Interviewer: The target is ribosomal protein L7A from Hamiltosporidium: MKQTLESDIFDIKKLEKEQSDKILNILKDSNSYLTTYNQLMNIYEDIHGKRVSYIFVCQDDIQHTFIFQHLPLFARHYNIKLYKFPKGTQKVIEKICNKKFVNIISIFKDDPITVKIEKIFLL

The starting nanobody, numbered sequentially, is: QVQLQESGGGLVQAGGSLRLSCTTSGRTSLINQVSWFRQAPGEEREFVGAINTSGGTTYYADSVKGRFTISRDNAKNTFYLQMNSLKTEDTAVYYCAATFRFYIRNAEDYRYWGQGTQVTVSS

In silico complex, binder last:
């Protein structure tokens, strides 16, 4: 039996290096985003909770984690843009956030940085 | 977003066995953990055990380890609590609960609950 159907829905589009660098610079200038999977899920369990526009993950820096198997379906269901950073980016993100083990970044829909990020993908 | 319904409670003699069911509906594909809690009269809800829906990993409170087993059906809509070697102190209302998060053990952190099913263990 072929198991590639589940792996196909877990494929997360990789950011190009230039896109990644621009996003990292935006993140340096703000701390208004979520940095854990449970934080993201907590707001979505609340029917009145805030919503996110983008999710960025460090999938290629981490061996097998169950949280990334779920995210593509979650993002599709809530109409969230989901991308992964190139390999090697997690350490940069941890320095930017001043936190260890940061493997996911979630951007609030109503945050002004959403507009800055949207412009990166329009070019 | 998620509805849960327990069934299978009843009266059983000490040393006996009972299997509870928890049927989930709604946005069941977003559930990442299902947990069982129990509540004796005049007491707070006590964690019994949990199952991770992505990998099937289970964990239990010390008071039930080796006697209780959590499992999931092939259709993935029903979760079971198999209770063996029952003791009178297992008498309680049993609840199932669900979260989009991982490794949540405190009842206060759950938003999605079933109605509960009574288990009575007679000596």
């Amino acid at each position: 039996m072929k198991q590639t159907l589940e792996s196909d829905i877990f494929d997360i589009k990789k950011l190009e290096k230039e896109q990644s660098d621009k996003i990292l610079n935006i993140l340096k200038d703000s701390n208004s985003y979520l940095t854990t999977y449970n934080q993201l899920m907590n707001i979505y369990e609340d029917i009145h909770g805030k919503r996110v526009s983008y999710i960025f993950v460090c999938q290629d820096d981490i061996q097998h984690t169950f949280i990334f198997q779920h995210l593509p379906l979650f993002a599709r269901h809530y109409n969230i843009k989901l991308y992964k950073f190139p390999k090697g980016t997690q350490k940069v993100i941890e320095k930017i956030c001043n936190k260890k083990f940061v493997n996911i970044i979630s951007i609030f829909k109503d945050d002004p940085i959403t507009v800055k990020i949207e412009k990166i993908f329009l070019l | 977003q998620v509805q849960l319904q327990e069934s299978g409670g009843g009266l059983v003699q000490a040393g006996g066995s009972l299997r509870l069911s928890c049927t989930t509906s709604g946005r069941t594909s977003l559930i990442n953990q299902v947990s069982w809690f129990r509540q004796a009269p005049g007491e707070e809800r006590e964690f019994v055990g949990a199952i991770n829906t992505s990998g099937g990993t289970t964990y239990y409170a010390d008071s039930v380890k080796g006697r209780f087993t959590i499992s999931r059906d092939n259709a993935k809509n029903t979760f079971y609590l198999q209770m063996n070697s029952l003791k009178t102190e297992d008498t309680a209302v049993y609840y199932c609960a669900a979260t989009f998060r991982f490794y949540i053990r405190n009842a206060e952190d759950y938003r999605y609950w079933g109605q509960g099913t009574q288990v009575t263990v007679s000596s």

Designer: All structures and binding changes here are computed predictions, not laboratory measurements.

Interviewer: The first trial combines binder mutations N32→L, T99→S, R101→L and I104→S. On the target, N32 hydrogen-bonds to Y37 and rests against H70, T99 bonds to E45, and I104 grazes N38. R101 lies along N38, M41 and N42, bonding to N42 and salt-bridging E45. True or false: binding stays about equal?

Designer: False; predicted binding is far worse, with no reliable pose. Losing polar bonds could explain it, but no single mutation can be blamed.

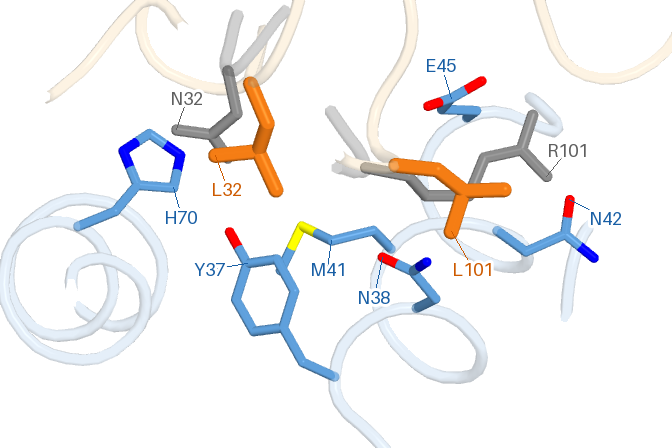
R101→L and N32→L overlaid on the earlier pose near target Y37, E45 and H70, with old side chains gray, new ones orange and target residues blue. Dashes in these pictures mark polar contacts in a single prediction; some don't hold up in repeat predictions, and the text doesn't count them.

Interviewer: Next come F100→L and R101→K in CDR3. F100 sits against target M41, Y44 and E45, its backbone bonding to E45, which is also R101's salt-bridge partner. Where does this land relative to the start?

Designer: Far below it in predicted binding, with no settled placement. Both mutations preserve chemical character, so shape may matter here.

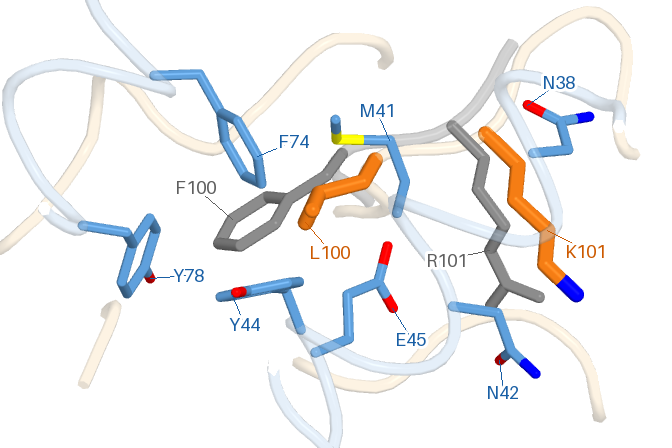
R101→K and F100→L overlaid near target M41, N42, Y44 and E45.

Interviewer: Rate L30→R in CDR1, where leucine nestles against target H70, F74 and Y78: helps, hurts or neutral?

Designer: It hurts predicted binding badly, leaving the pose uncertain. This aromatic patch probably prefers a hydrophobic partner to a charge.

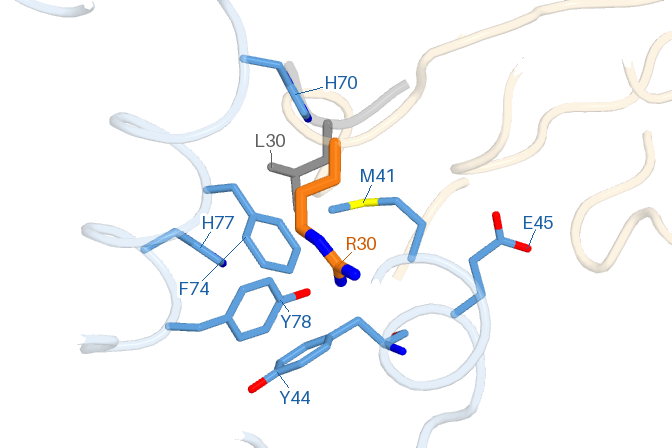
L30→R overlaid near target H70, F74 and Y78.

Interviewer: N32→L and T99→S return with N52→F and R111→K. N52 has no consistent contact; R111 bonds to target N42, salt-bridges E45 and touches D46. Is binding about equal to the start's?

Designer: No, it is predicted to be far weaker, without a dependable pose. Disturbed bonds to target Y37 and E45 are plausible causes.

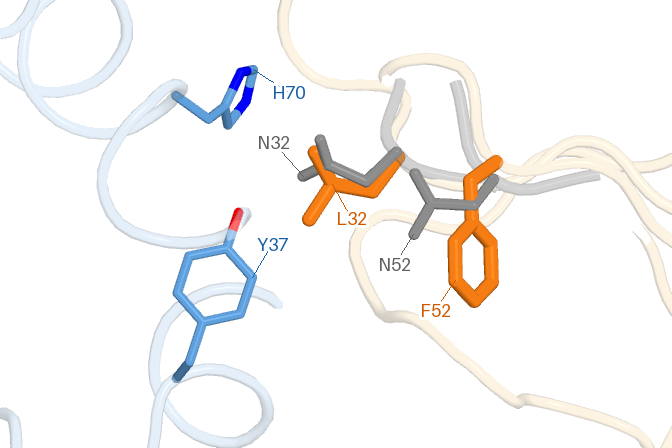
N32→L and N52→F overlaid near target Y37 and H70.

Interviewer: Where does F100→R land, replacing the ring against target M41, Y44 and E45?

Designer: Far below the start in the predictions, with no clear docking. Despite the nearby glutamate, this position seems to need hydrophobic packing.

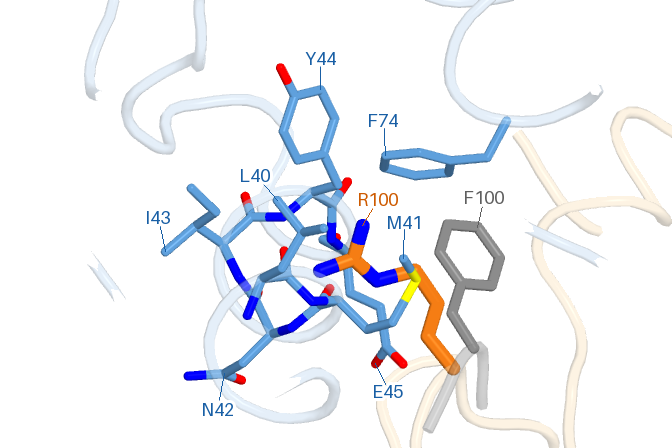
F100→R overlaid near target M41, Y44 and E45.

Interviewer: Rate S29→T, L30→F, S54→T and R101→K together. S29 grazes target H70, and S54 grazes target F66 and Q69. L30 occupies the aromatic patch, while R101 holds target N42 and E45.

Designer: They help predicted binding greatly, making this the current lead. T29's backbone bonds to target H70, F30 covers L73, F74, H77 and Y78, and T54 meets F66. K101 retains the bond and salt bridge, though binder R111 loses both of its own. The larger ring at 30 may fill the patch better, but its contribution isn't isolated.

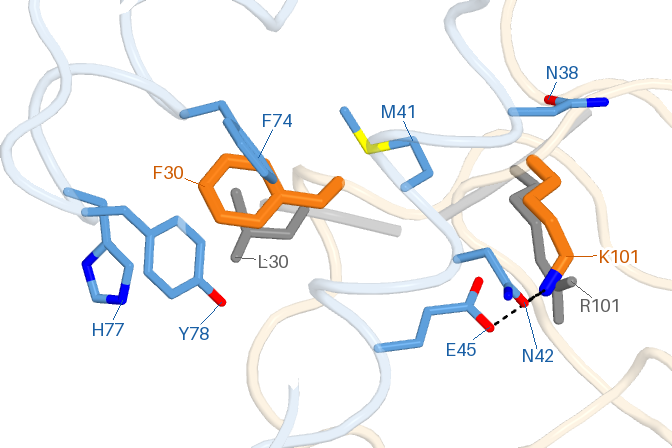
R101→K and L30→F beside target N42, E45, F74, H77 and Y78.

Interviewer: K101→G removes the side chain contacting target N38, N42 and E45. True or false: it binds about as well as the current lead?

Designer: False; modelled binding is far worse. Glycine only brushes the target, the pose shifts, and binder Q1 loses its bonds to target Y44 and Y78. The long, positive side chain apparently serves as an anchor.

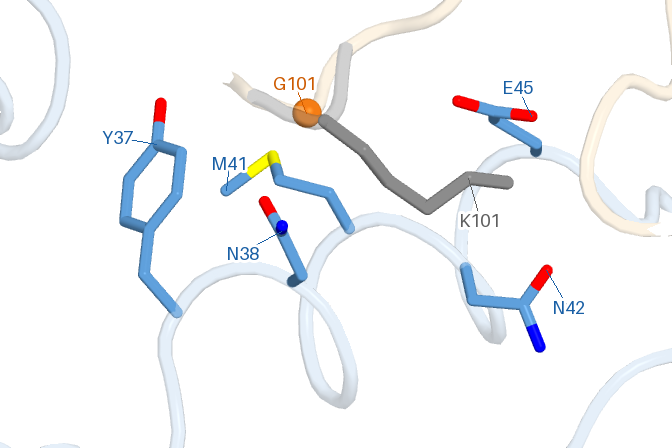
K101→G beside target N38, N42 and E45.

Interviewer: Now F100→L alone, where the ring contacts target M41 and E45. Above, below or level with the current lead?

Designer: Above in predicted binding, so it carries forward. Leucine keeps that packing and the backbone bond to E45, while binder Q1 loses its bonds and F30 leaves target Y78. These contacts don't explain the gain.

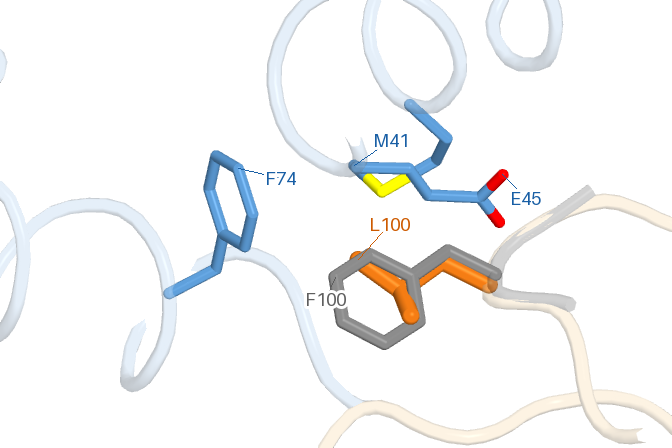
F100→L beside target M41, E45 and F74.

Interviewer: How do you rate R27→K? The arginine lies against target H77 and hydrogen-bonds to it.

Designer: Neutral, by prediction, so the current lead stays. Lysine only skims H77, while binder R111 gains a bond to target E45's backbone. The arginine's hydrogen bond looks dispensable.

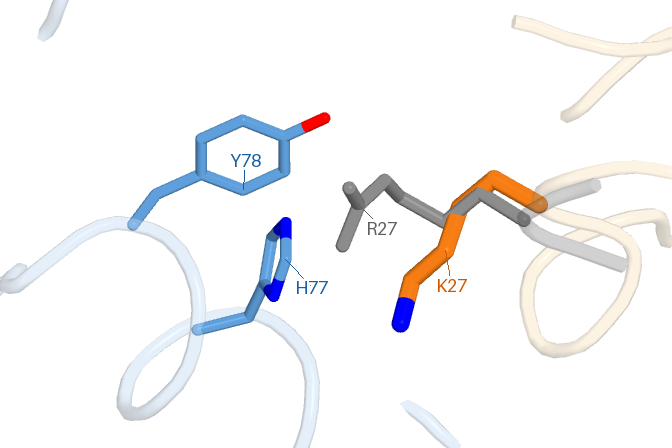
R27→K beside target H77 and Y78.

Interviewer: Take F30→I with Y112→N. F30 covers target L73, F74 and H77, and Y112 leans on target E45. Is it true that binding stays about the same?

Designer: No, computed binding is far worse. I30 contacts target H70, H77 and Y78 but misses L73 and F74, and N112 has no lasting contact. Losing either ring's packing could outweigh the contacts gained elsewhere.

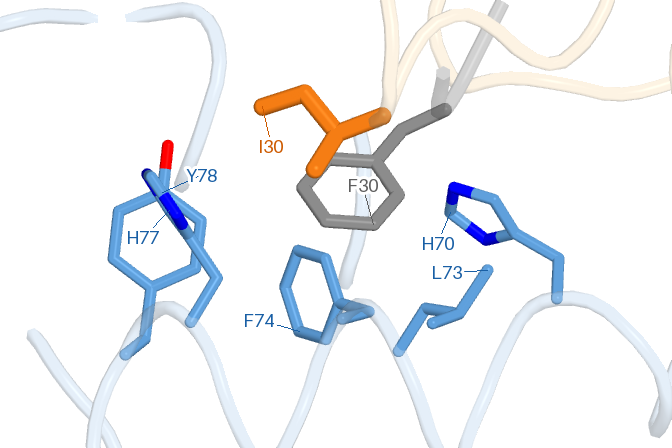
F30→I beside target H70, L73, F74, H77 and Y78.

Interviewer: Where does T29→V with K101→A land? T29 now just brushes target H70 and L73; K101 bonds to target N42 and E45.

Designer: Far below the current lead in predicted binding, with no trustworthy pose. Alanine, like glycine, cannot form the salt bridge, a likely cause, although valine may contribute.

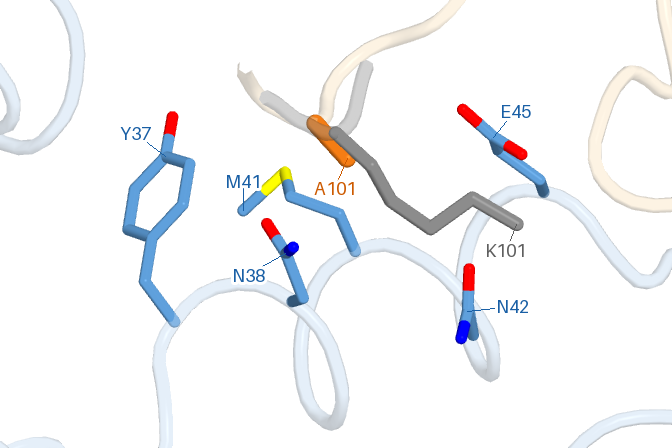
K101→A beside target N38, N42 and E45.

Interviewer: Rate T29→S with T99→Y, changing that light contact with target H70 and L73 and the threonine bonded to target E45.

Designer: The pair is predicted to hurt severely, and the pose is unresolved. Tyrosine may be too bulky to reproduce threonine's bond, though its effect isn't separated.

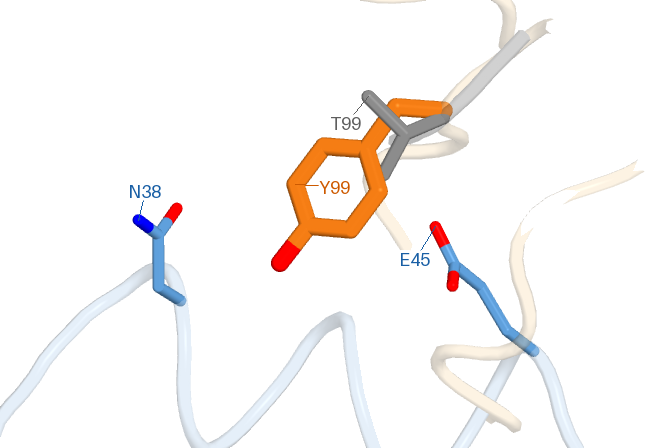
T99→Y overlaid near target N38 and E45.

Interviewer: Consider F30→V, K101→L, F102→M and Y112→N. F102 rests on target Y37 and I67, its backbone bonding to N38; the others hold the aromatic patch and the E45 region. True or false: binding is comparable?

Designer: False; expected binding is far weaker, with no convincing placement. Removing three rings and a charge probably costs both packing and the salt bridge.

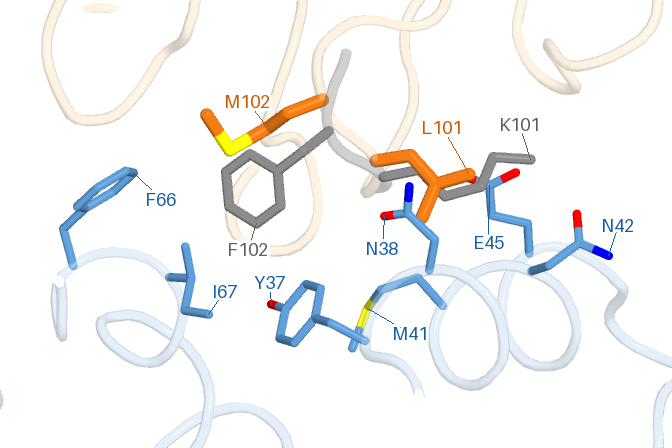
K101→L and F102→M overlaid near target Y37, N38, E45 and I67.

Interviewer: L100→F and K101→R restore the starting residues. L100 touches target M41 and E45; K101 touches target N38, N42 and E45. Where does this land?

Designer: On par in the predictions, so the current lead stays. F100 keeps leucine's contacts, and R101 keeps lysine's while adding target M41. The leucine and lysine pair fares far worse on the starting design, so binder T29, F30 and T54, together or in part, seem to make it tolerable.

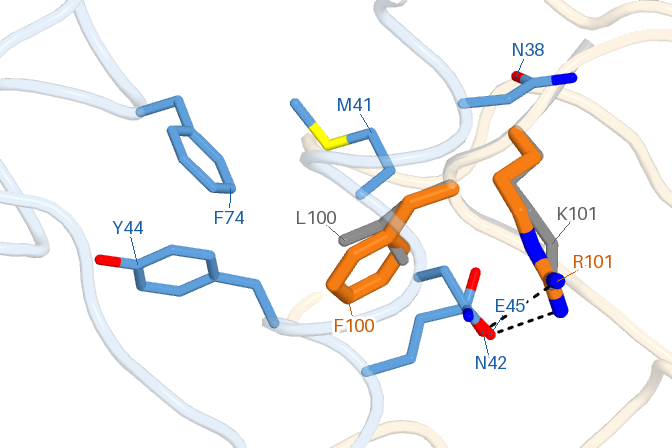
K101→R and L100→F beside target N38, M41, N42 and E45.

Interviewer: Rate R27→L with N32→G. R27 bonds to target H77, while N32 now only grazes target Y37 and H70.

Designer: They help predicted binding, and both are kept. L27 lies against target H77, G32 makes no stable contact, and binder T54 gains packing with target Q69. Hydrophobic contact at 27 or extra loop freedom at 32 could be responsible.

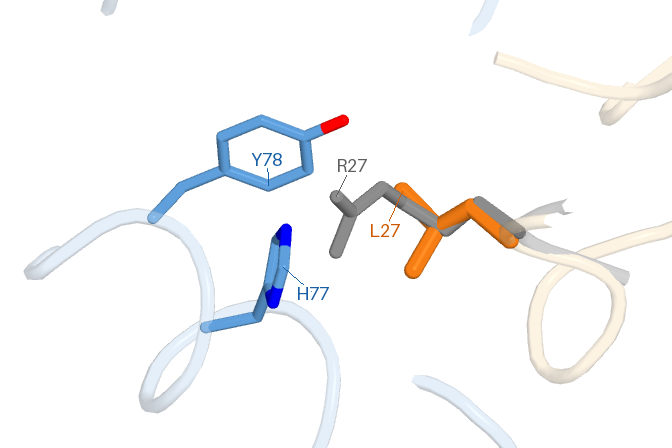
R27→L beside target H77 and Y78.

Interviewer: Which design is best overall?

Designer: That one, predicted to bind far better than the start, with a confidently modelled interface. It carries R27→L, S29→T, L30→F, N32→G, S54→T, F100→L and R101→K: QVQLQESGGGLVQAGGSLRLSCTTSGLTTFIGQVSWFRQAPGEEREFVGAINTTGGTTYYADSVKGRFTISRDNAKNTFYLQMNSLKTEDTAVYYCAATLKFYIRNAEDYRYWGQGTQVTVSS

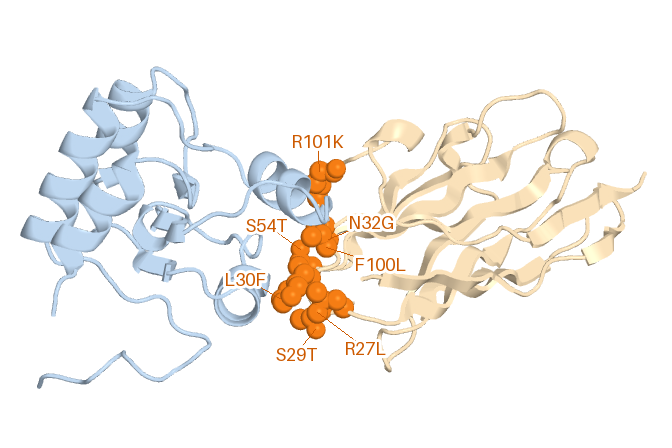
The final complex, with the target pale blue, the binder pale orange and side chains differing from the start as orange spheres.

Interviewer: What does this target want from a binder?

Designer: The predictions favor holding two patches. Around target M41, N42 and E45, they favor lysine or arginine at binder 101 beside a hydrophobic leucine or phenylalanine at 100, with the better pairing depending on the rest of the binder. They also support keeping binder T99, R111 and Y112 against target E45, and binder F102 against target Y37 and I67, although none is mutated alone.

At target L73, F74 and H77, the best predicted design places phenylalanine at binder 30 and leucine at 27, with binder T29 and T54 reaching nearby target H70. The predictions argue against arginine at binder 30 or 100, against stripping the positive side chain from 101, and against assuming that a conservative mutation behaves alike in every background.